The binder covers a largely helical surface of a tRNA methyltransferase from Bacillaceae, possibly one domain of the enzyme. Hydrophobic side chains from the N-terminal region lie here beside the last helix and its short tail. Every effect on binding described below is a computed prediction, as is every structure; none is measured.

Target sequence: MKLFETIINMKLNRITTSELLSFSRQQGITLSNTEADHIVALLKGKSVNIFEQTERAKLLVQIEKIIGSERAKHIEQLFYSLTGN

Starting antibody Fv: VH: DVQLQESGPSLVKPSQTLSLTCSVTGDSSSRGYWSWIRKFPGNRLEYMGYVTYSGFTYYNPSLKSRISITRDTSKNQYYLDLNSVTTEDTATYYCANTMDDYWGQGTLVTVSA VL: DIVLTQSPATLSVTPGNSVSLSCRASQSFLGIYHWYQQKSHESPRLLIKAGSFKMSGIPSRFSGSGSGTDFTLSINSVETEDFGMYFCQQEGVGPRTFGGGTKLEIK

The two are predicted to dock like this:
Amino acid sequence: MKLFETIINMKLNRITTSELLSFSRQQGITLSNTEADHIVALLKGKSVNIFEQTERAKLLVQIEKIIGSERAKHIEQLFYSLTGN
Amino acid sequence: DVQLQESGPSLVKPSQTLSLTCSVTGDSSSRGYWSWIRKFPGNRLEYMGYVTYSGFTYYNPSLKSRISITRDTSKNQYYLDLNSVTTEDTATYYCANTMDDYWGQGTLVTVSA
Amino acid sequence: DIVLTQSPATLSVTPGNSVSLSCRASQSFLGIYHWYQQKSHESPRLLIKAGSFKMSGIPSRFSGSGSGTDFTLSINSVETEDFGMYFCQQEGVGPRTFGGGTKLEIK
Repeated sequence: MKLFETIINMKLNRITTSELLSFSRQQGITLSNTEADHIVALLKGKSVNIFEQTERAKLLVQIEKIIGSERAKHIEQLFYSLTGN
Repeated sequence: DVQLQESGPSLVKPSQTLSLTCSVTGDSSSRGYWSWIRKFPGNRLEYMGYVTYSGFTYYNPSLKSRISITRDTSKNQYYLDLNSVTTEDTATYYCANTMDDYWGQGTLVTVSA
Repeated sequence: DIVLTQSPATLSVTPGNSVSLSCRASQSFLGIYHWYQQKSHESPRLLIKAGSFKMSGIPSRFSGSGSGTDFTLSINSVETEDFGMYFCQQEGVGPRTFGGGTKLEIK
């Protein structure tokens, strides 16, 4: 769904640290404020298209470096769920 | 064009498992949230959950201990199992692909002794 | 735990008058909000996607607005075919929930 994907990408492009912390808590992923700040820096203003496989993979490698493999895998599953695949 | 149709029993006894099938016909994409949604008497809607083509699932937390949604991609069918039903599970059950706004006609399931 | 609160529960209106239906979300991160219409004995029908994007074939008298946690469905000059139930619905990566609905009925 092109409209759905555009809206999600726009929301991530404008994401704040408080929004990410609130979201991660809802998903059962614990993030420190510092970890959340670093992840926001990868997203905010970067116009990342998480529905494009190459861009998504590059983002997830960077997220893994911040929060480790297990939490990064959980985030990967959440991004994949948004594709409807 | 895509068509969805629910099938299964119209009457189920308390404590049994409610099992429904959603059959999908037409030229459908593999993408979508293949969902079950129910309407209670009194017109309240509840999103029960979905499965994707790849098998990723979401379940409403209020149902998580009782619900299972599965698929058979070779048959283009999606399934709802709701365990341990009570009379409060009486509703019209819809299958839908909410990504593309395709809905079945709905099937009334009554739970009664 | 996202709750969508719709108000009013029932809205009585004379055809030709304009109305606004309200939906308030208890939380909103990555939530995408939709408006559905459901007439008697029909399946729900998506009217407004993502707060403001009108679906193909939906009359111009319908519009959606709002942001954050507060959303409005507006119907200018209600027609008799518009009576029925209206639901807001949240989706995205978070919980998928419907509001309690607003019944639009003839006054």

H: and L: mark the binder's heavy and light chains, and unprefixed residues belong to the target. Numbering is sequential along each chain. Initially the light chain covers Leu3, Phe4, Ile7, Ile8, Leu12, Ile15 and Phe23, while the heavy chain hydrogen-bonds to the backbone from Ser81 to Asn85. This Fv serves as the working design until another surpasses it.

The first design puts arginine in place of L:Lys54, a CDR-L2 residue with no stable target contact. The mutation is expected to hurt. The model cannot place the variant reliably, and the contacts offer no explanation.

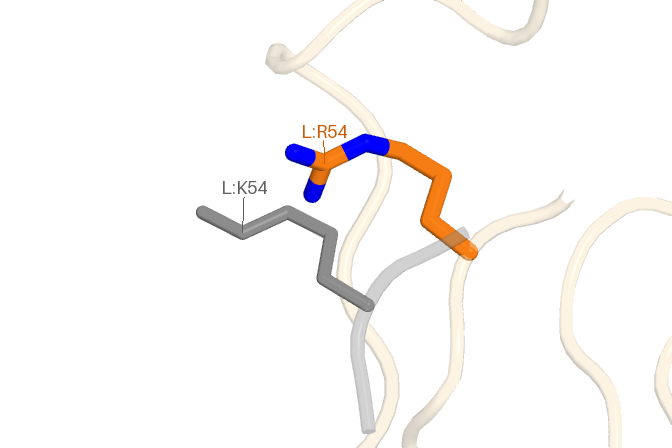
Arginine in place of L:Lys54, old side chain gray and new orange, with no target residue (blue in close-ups) near enough to draw. Dashes in these pictures mark polar contacts in a single prediction; a bond that most other predictions lack is treated as absent in the text.

Next comes arginine in place of H:Met99, which rests against Met1 from CDR-H3. Predicted binding is essentially unchanged, so methionine stays. The arginine hydrogen-bonds to the Thr83 backbone but sits near the like charge of Lys2, and H:Arg31 loses its salt bridge with Glu5. Gain and cost may cancel.

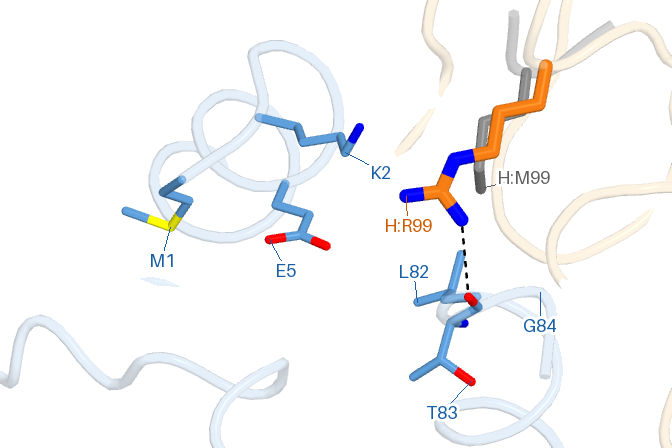
Arginine in place of H:Met99, with Met1, Lys2, Glu5 and Thr83.

Another design has tyrosine in place of H:Phe56, whose ring meets Gln77 and Ser81 from CDR-H2. It is a poorer predicted binder. No dependable pose emerges to show why the added hydroxyl is unfavorable here.

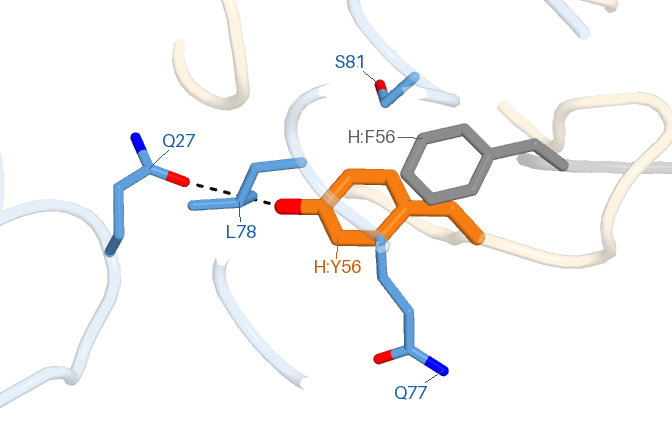
Tyrosine in place of H:Phe56, with Gln77, Leu78 and Ser81.

Those two heavy-chain mutations, at residues touching Met1, Gln77 and Ser81, now return alongside phenylalanine in place of H:Tyr33 and asparagine in place of H:Ser54. H:Tyr33, in CDR-H1, touches Gly84 and hydrogen-bonds to the Ser81 and Leu82 backbone; H:Ser54, in CDR-H2, bonds to Asn85. The combination is predicted to boost binding and becomes the working design.

H:Phe33 lies against Ser81, Leu82 and Gly84, H:Tyr56 meets Tyr80, and H:Asn54 only grazes the tail. H:Arg99 contacts Phe4 and bonds to the Leu82 backbone, while H:Arg31 and H:Gly32 lose their polar contacts. Removing the H:Tyr33 hydroxyl may free that backbone for arginine, though no single mutation can be credited.

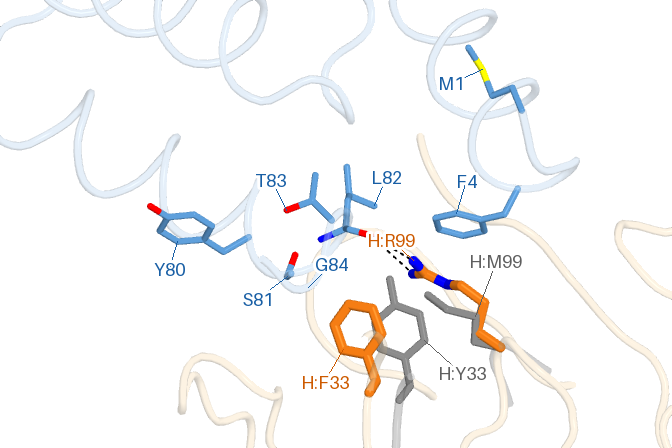
Phenylalanine in place of H:Tyr33 and arginine in place of H:Met99, with Phe4, Ser81, Leu82 and Gly84.

In CDR-L1, alanine goes in place of L:Gly31, which now only brushes Lys11. This is expected to help, and the working design adopts it. Alanine touches Lys11 just as lightly, while L:Phe29 loses contact with Lys11 and L:Leu30 with Phe23. The contacts do not explain the gain; alanine may restrict the loop's flexibility.

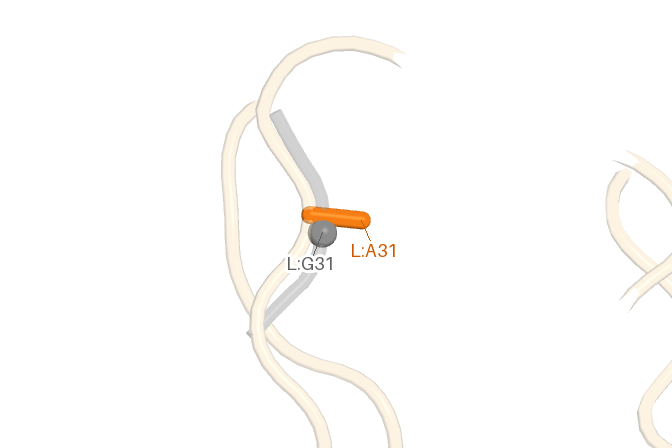
Alanine in place of L:Gly31, with no target residue near enough to draw.

The next design combines leucine in place of H:Phe33, tyrosine in place of L:Phe29 and asparagine in place of L:Arg96. H:Phe33 covers Ser81 through Gly84, L:Phe29 covers Ile15, Glu19 and Phe23, and L:Arg96 bonds to the Ser81 backbone from CDR-L3. By the model, this design is much less likely to bind. Leucine scarcely reaches the target and asparagine holds no contact. Tyrosine gains a bond to the Lys11 backbone but leaves Phe23. These losses probably outweigh the contacts gained elsewhere.

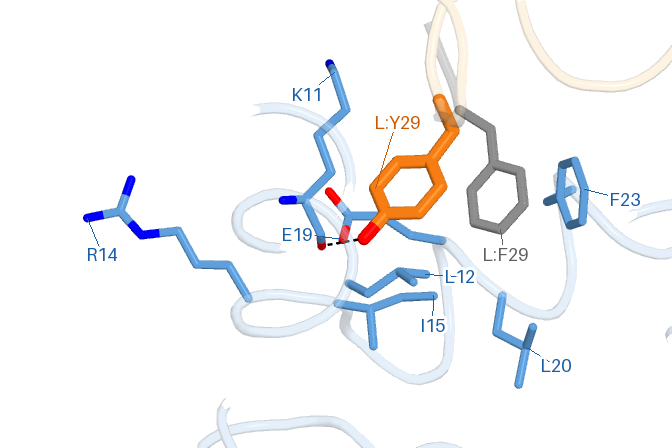
Tyrosine in place of L:Phe29, with Lys11, Ile15, Glu19 and Phe23.

Lysine in place of H:Arg99, which touches Phe4, is tried with histidines in place of L:Phe29 and L:Leu30. The phenylalanine covers its patch around Ile15, and the leucine meets Lys11 and Leu12. The set is predicted to diminish binding sharply. No reliable pose results, but polar histidines plausibly suit this greasy surface poorly.

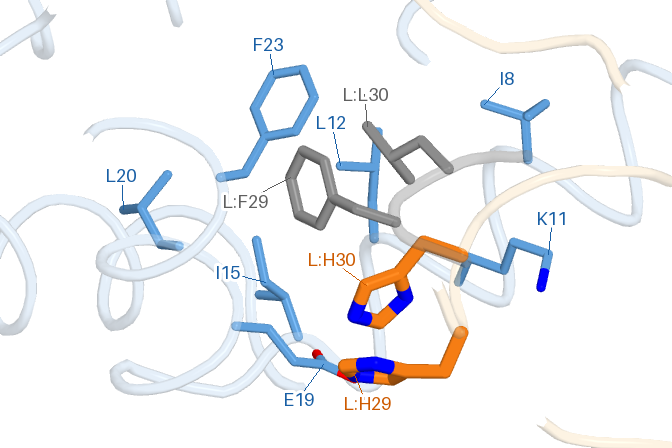
Histidines in place of L:Phe29 and L:Leu30, overlaid on the earlier pose with Lys11, Leu12, Ile15 and Phe23.

A further design has aspartate in place of H:Asn54, valine in place of H:Arg99 and tyrosine in place of L:Phe29. The old residues respectively graze the tail, touch Phe4 and cover the Ile15 patch. It is a far poorer predicted binder. Its placement is uncertain, so valine's shorter reach and the added polarity elsewhere are only candidate causes.

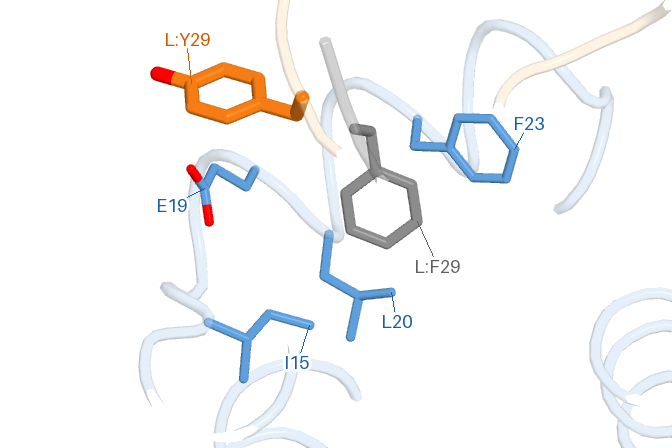
Tyrosine in place of L:Phe29, overlaid on the earlier pose with Ile15, Glu19 and Phe23.

Tyrosine in place of L:Phe29, on that same patch, is next joined by tyrosine in place of L:Phe53 and glycine in place of L:Glu91. L:Phe53 contacts Leu3 from CDR-L2, and L:Glu91 contacts Phe4 from CDR-L3. Together they are expected to hurt badly. The model finds no convincing arrangement; glycine may both uncover Phe4 and loosen its own loop.

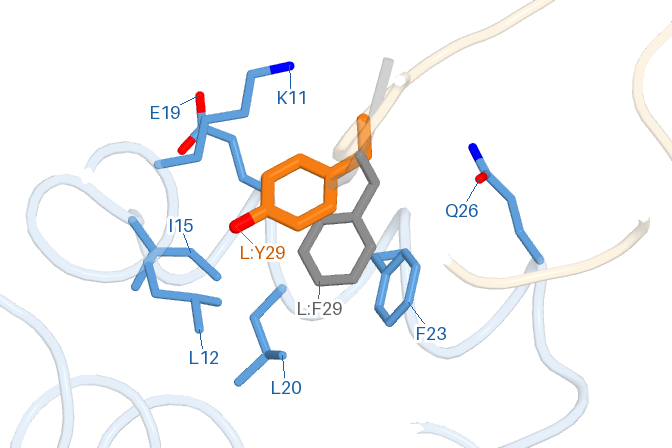
Tyrosine in place of L:Phe29, with Leu12, Ile15, Glu19 and Phe23.

Another design puts isoleucine in place of H:Ser29, valine in place of L:Ile32 and tyrosine in place of L:Phe53. The CDR-H1 serine has no lasting contact, L:Ile32 meets Phe4, Ile7 and Ile8, and L:Phe53 meets Leu3. It is more likely to bind, by the model, and all three mutations carry forward. H:Ile29 stays off the target, valine keeps Phe4 and Ile7, and tyrosine keeps Leu3, now joined by L:Ala50. The smaller valine might let the light chain settle closer, but its effect is not isolated.

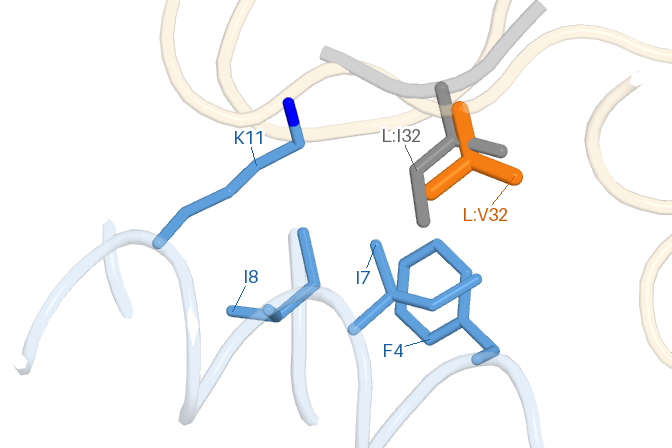
Valine in place of L:Ile32, with Phe4, Ile7, Ile8 and Lys11.

Next are arginine in place of L:Phe29, phenylalanine in place of L:Leu30 and asparagine in place of L:Arg96. The originals contact the Ile15 patch, Lys11 and Leu12, and the Ser81 backbone, respectively. The mutations are predicted to diminish binding greatly. With no trustworthy pose, charge on a mostly hydrophobic patch, crowding and a lost hydrogen bond all remain possible reasons.

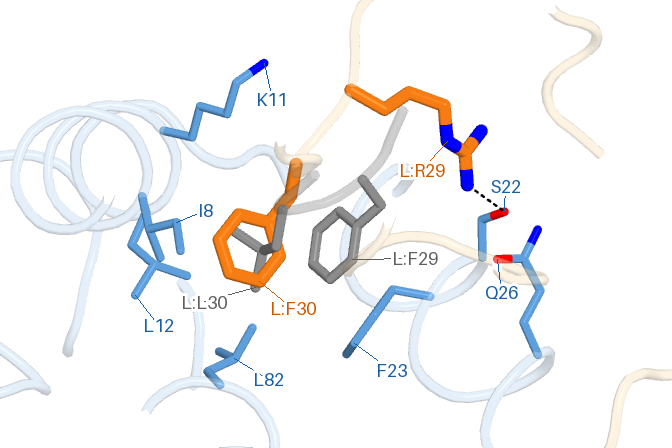
Arginine in place of L:Phe29 and phenylalanine in place of L:Leu30, with Lys11, Leu12 and Phe23.

Aspartate in place of H:Thr52, which brushes Gly84, comes with glutamine in place of H:Tyr56, which now rests on Gln77, and valine in place of L:Phe29 on the Ile15 patch. The result is a much poorer predicted binder. It cannot be positioned with confidence, perhaps because both chains give up an aromatic contact.

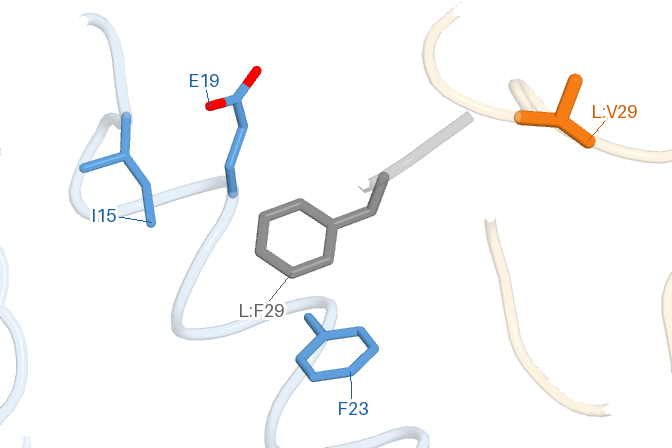
Valine in place of L:Phe29, overlaid on the earlier pose with Ile15, Glu19 and Phe23.

The following design has valine in place of H:Thr52, serine in place of H:Tyr53 and alanine in place of L:Gly51. Both CDR-H2 residues only skim Gly84, and the CDR-L2 glycine makes no stable contact. The set is expected to help and enters the working design.

Valine sits against Tyr80 and Gly84, serine bonds to the Gly84 backbone through both backbone and side chain, and alanine remains off the target. H:Gly32 gains a hydrogen bond to Asn85, H:Tyr58 gains one to the Gln77 backbone, and H:Tyr50 meets Ser81. A less bulky CDR-H2 may fit the helix end more closely.

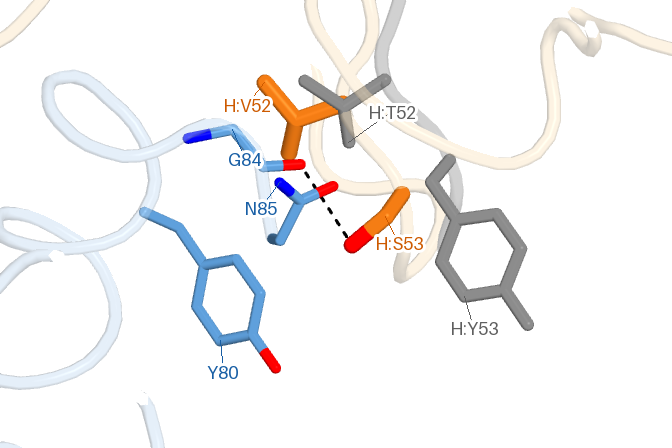
Valine in place of H:Thr52 and serine in place of H:Tyr53, with Tyr80, Gly84 and Asn85.

Isoleucine in place of H:Arg31 is then combined with aspartate in place of H:Gly32 and glutamate in place of H:Asp100. The arginine grazes Asn85, the glycine backbone bonds to it, and H:Asp100 lightly touches Lys2. By the model, the design is far less likely to bind. None of the new residues holds a contact, and H:Ser53 and H:Tyr58 lose bonds to the target backbone. A side chain at H:32 may displace the tail.

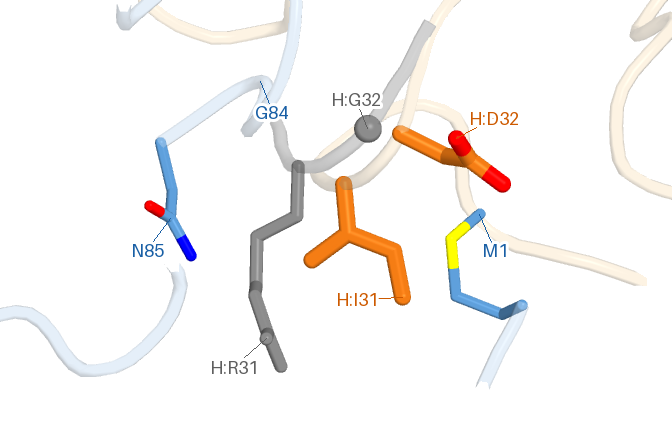
Isoleucine in place of H:Arg31 and aspartate in place of H:Gly32, with Met1, Gly84 and Asn85.

Another design puts glutamine in place of H:Gly32 and phenylalanines in place of H:Tyr58 and H:Arg99. The glycine bonds to Asn85, the tyrosine to the Gln77 and Ser81 backbone, and the arginine to the Leu82 backbone while touching Phe4. These mutations are expected to hurt severely. No pose is reliable, but phenylalanine cannot supply those side-chain hydrogen bonds, which may contribute.

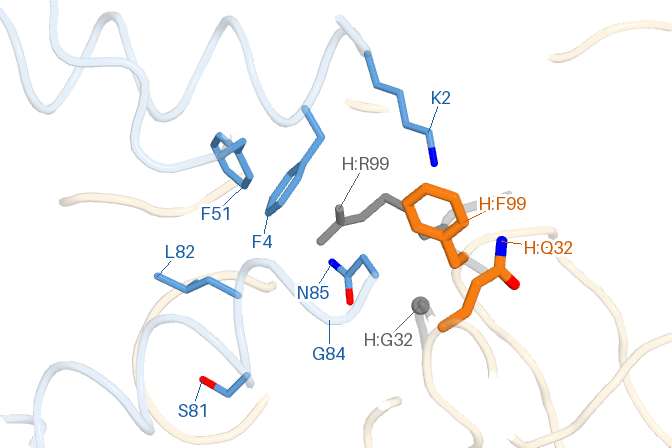
Glutamine in place of H:Gly32 and phenylalanine in place of H:Arg99, with Phe4, Leu82 and Asn85.

The best design overall, a far better predicted binder than the start, carries H:Ile29, H:Phe33, H:Val52, H:Ser53, H:Asn54, H:Tyr56, H:Arg99, L:Ala31, L:Val32, L:Ala51 and L:Tyr53.

Its sequence: VH: DVQLQESGPSLVKPSQTLSLTCSVTGDSISRGFWSWIRKFPGNRLEYMGYVVSNGYTYYNPSLKSRISITRDTSKNQYYLDLNSVTTEDTATYYCANTRDDYWGQGTLVTVSA VL: DIVLTQSPATLSVTPGNSVSLSCRASQSFLAVYHWYQQKSHESPRLLIKAASYKMSGIPSRFSGSGSGTDFTLSINSVETEDFGMYFCQQEGVGPRTFGGGTKLEIK

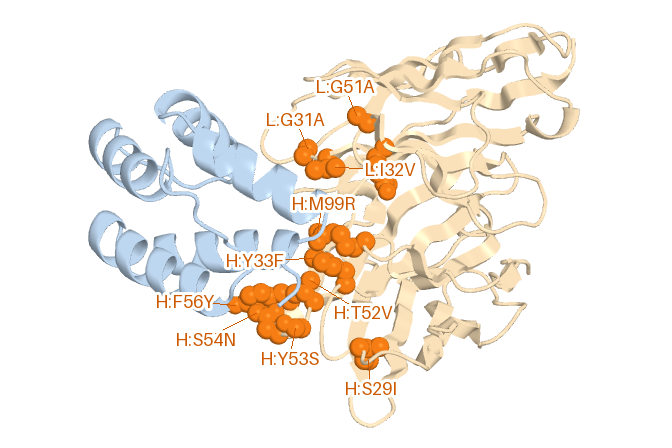
The final complex, target pale blue and binder pale orange, with side chains that differ from the start as orange spheres.

The predictions favor hydrophobic cover for the target's N-terminal region: L:Phe29 on Ile15 and Phe23, L:Leu30 on Ile8 and Leu12, L:Val32 on Phe4 and Ile7, and an aromatic ring at L:53 on Leu3. L:Val93 bridges Phe23, Leu78 and Leu82.

At the C-terminal end, they favor packing by H:Phe33, H:Val52 and H:Tyr56, with hydrogen bonds from small residues at H:32 and H:53, the H:Tyr58 hydroxyl and the long H:Arg99. Context matters, since H:Tyr56 and H:Arg99 are favored only within a combination.

They disfavor arginine at L:54 and every tested design that replaces L:Phe29, L:Leu30 or H:Gly32, or shortens L:Glu91, L:Arg96 or H:Arg99. Those replacements all come in groups, so individual blame is uncertain, but the predictions support keeping these residues.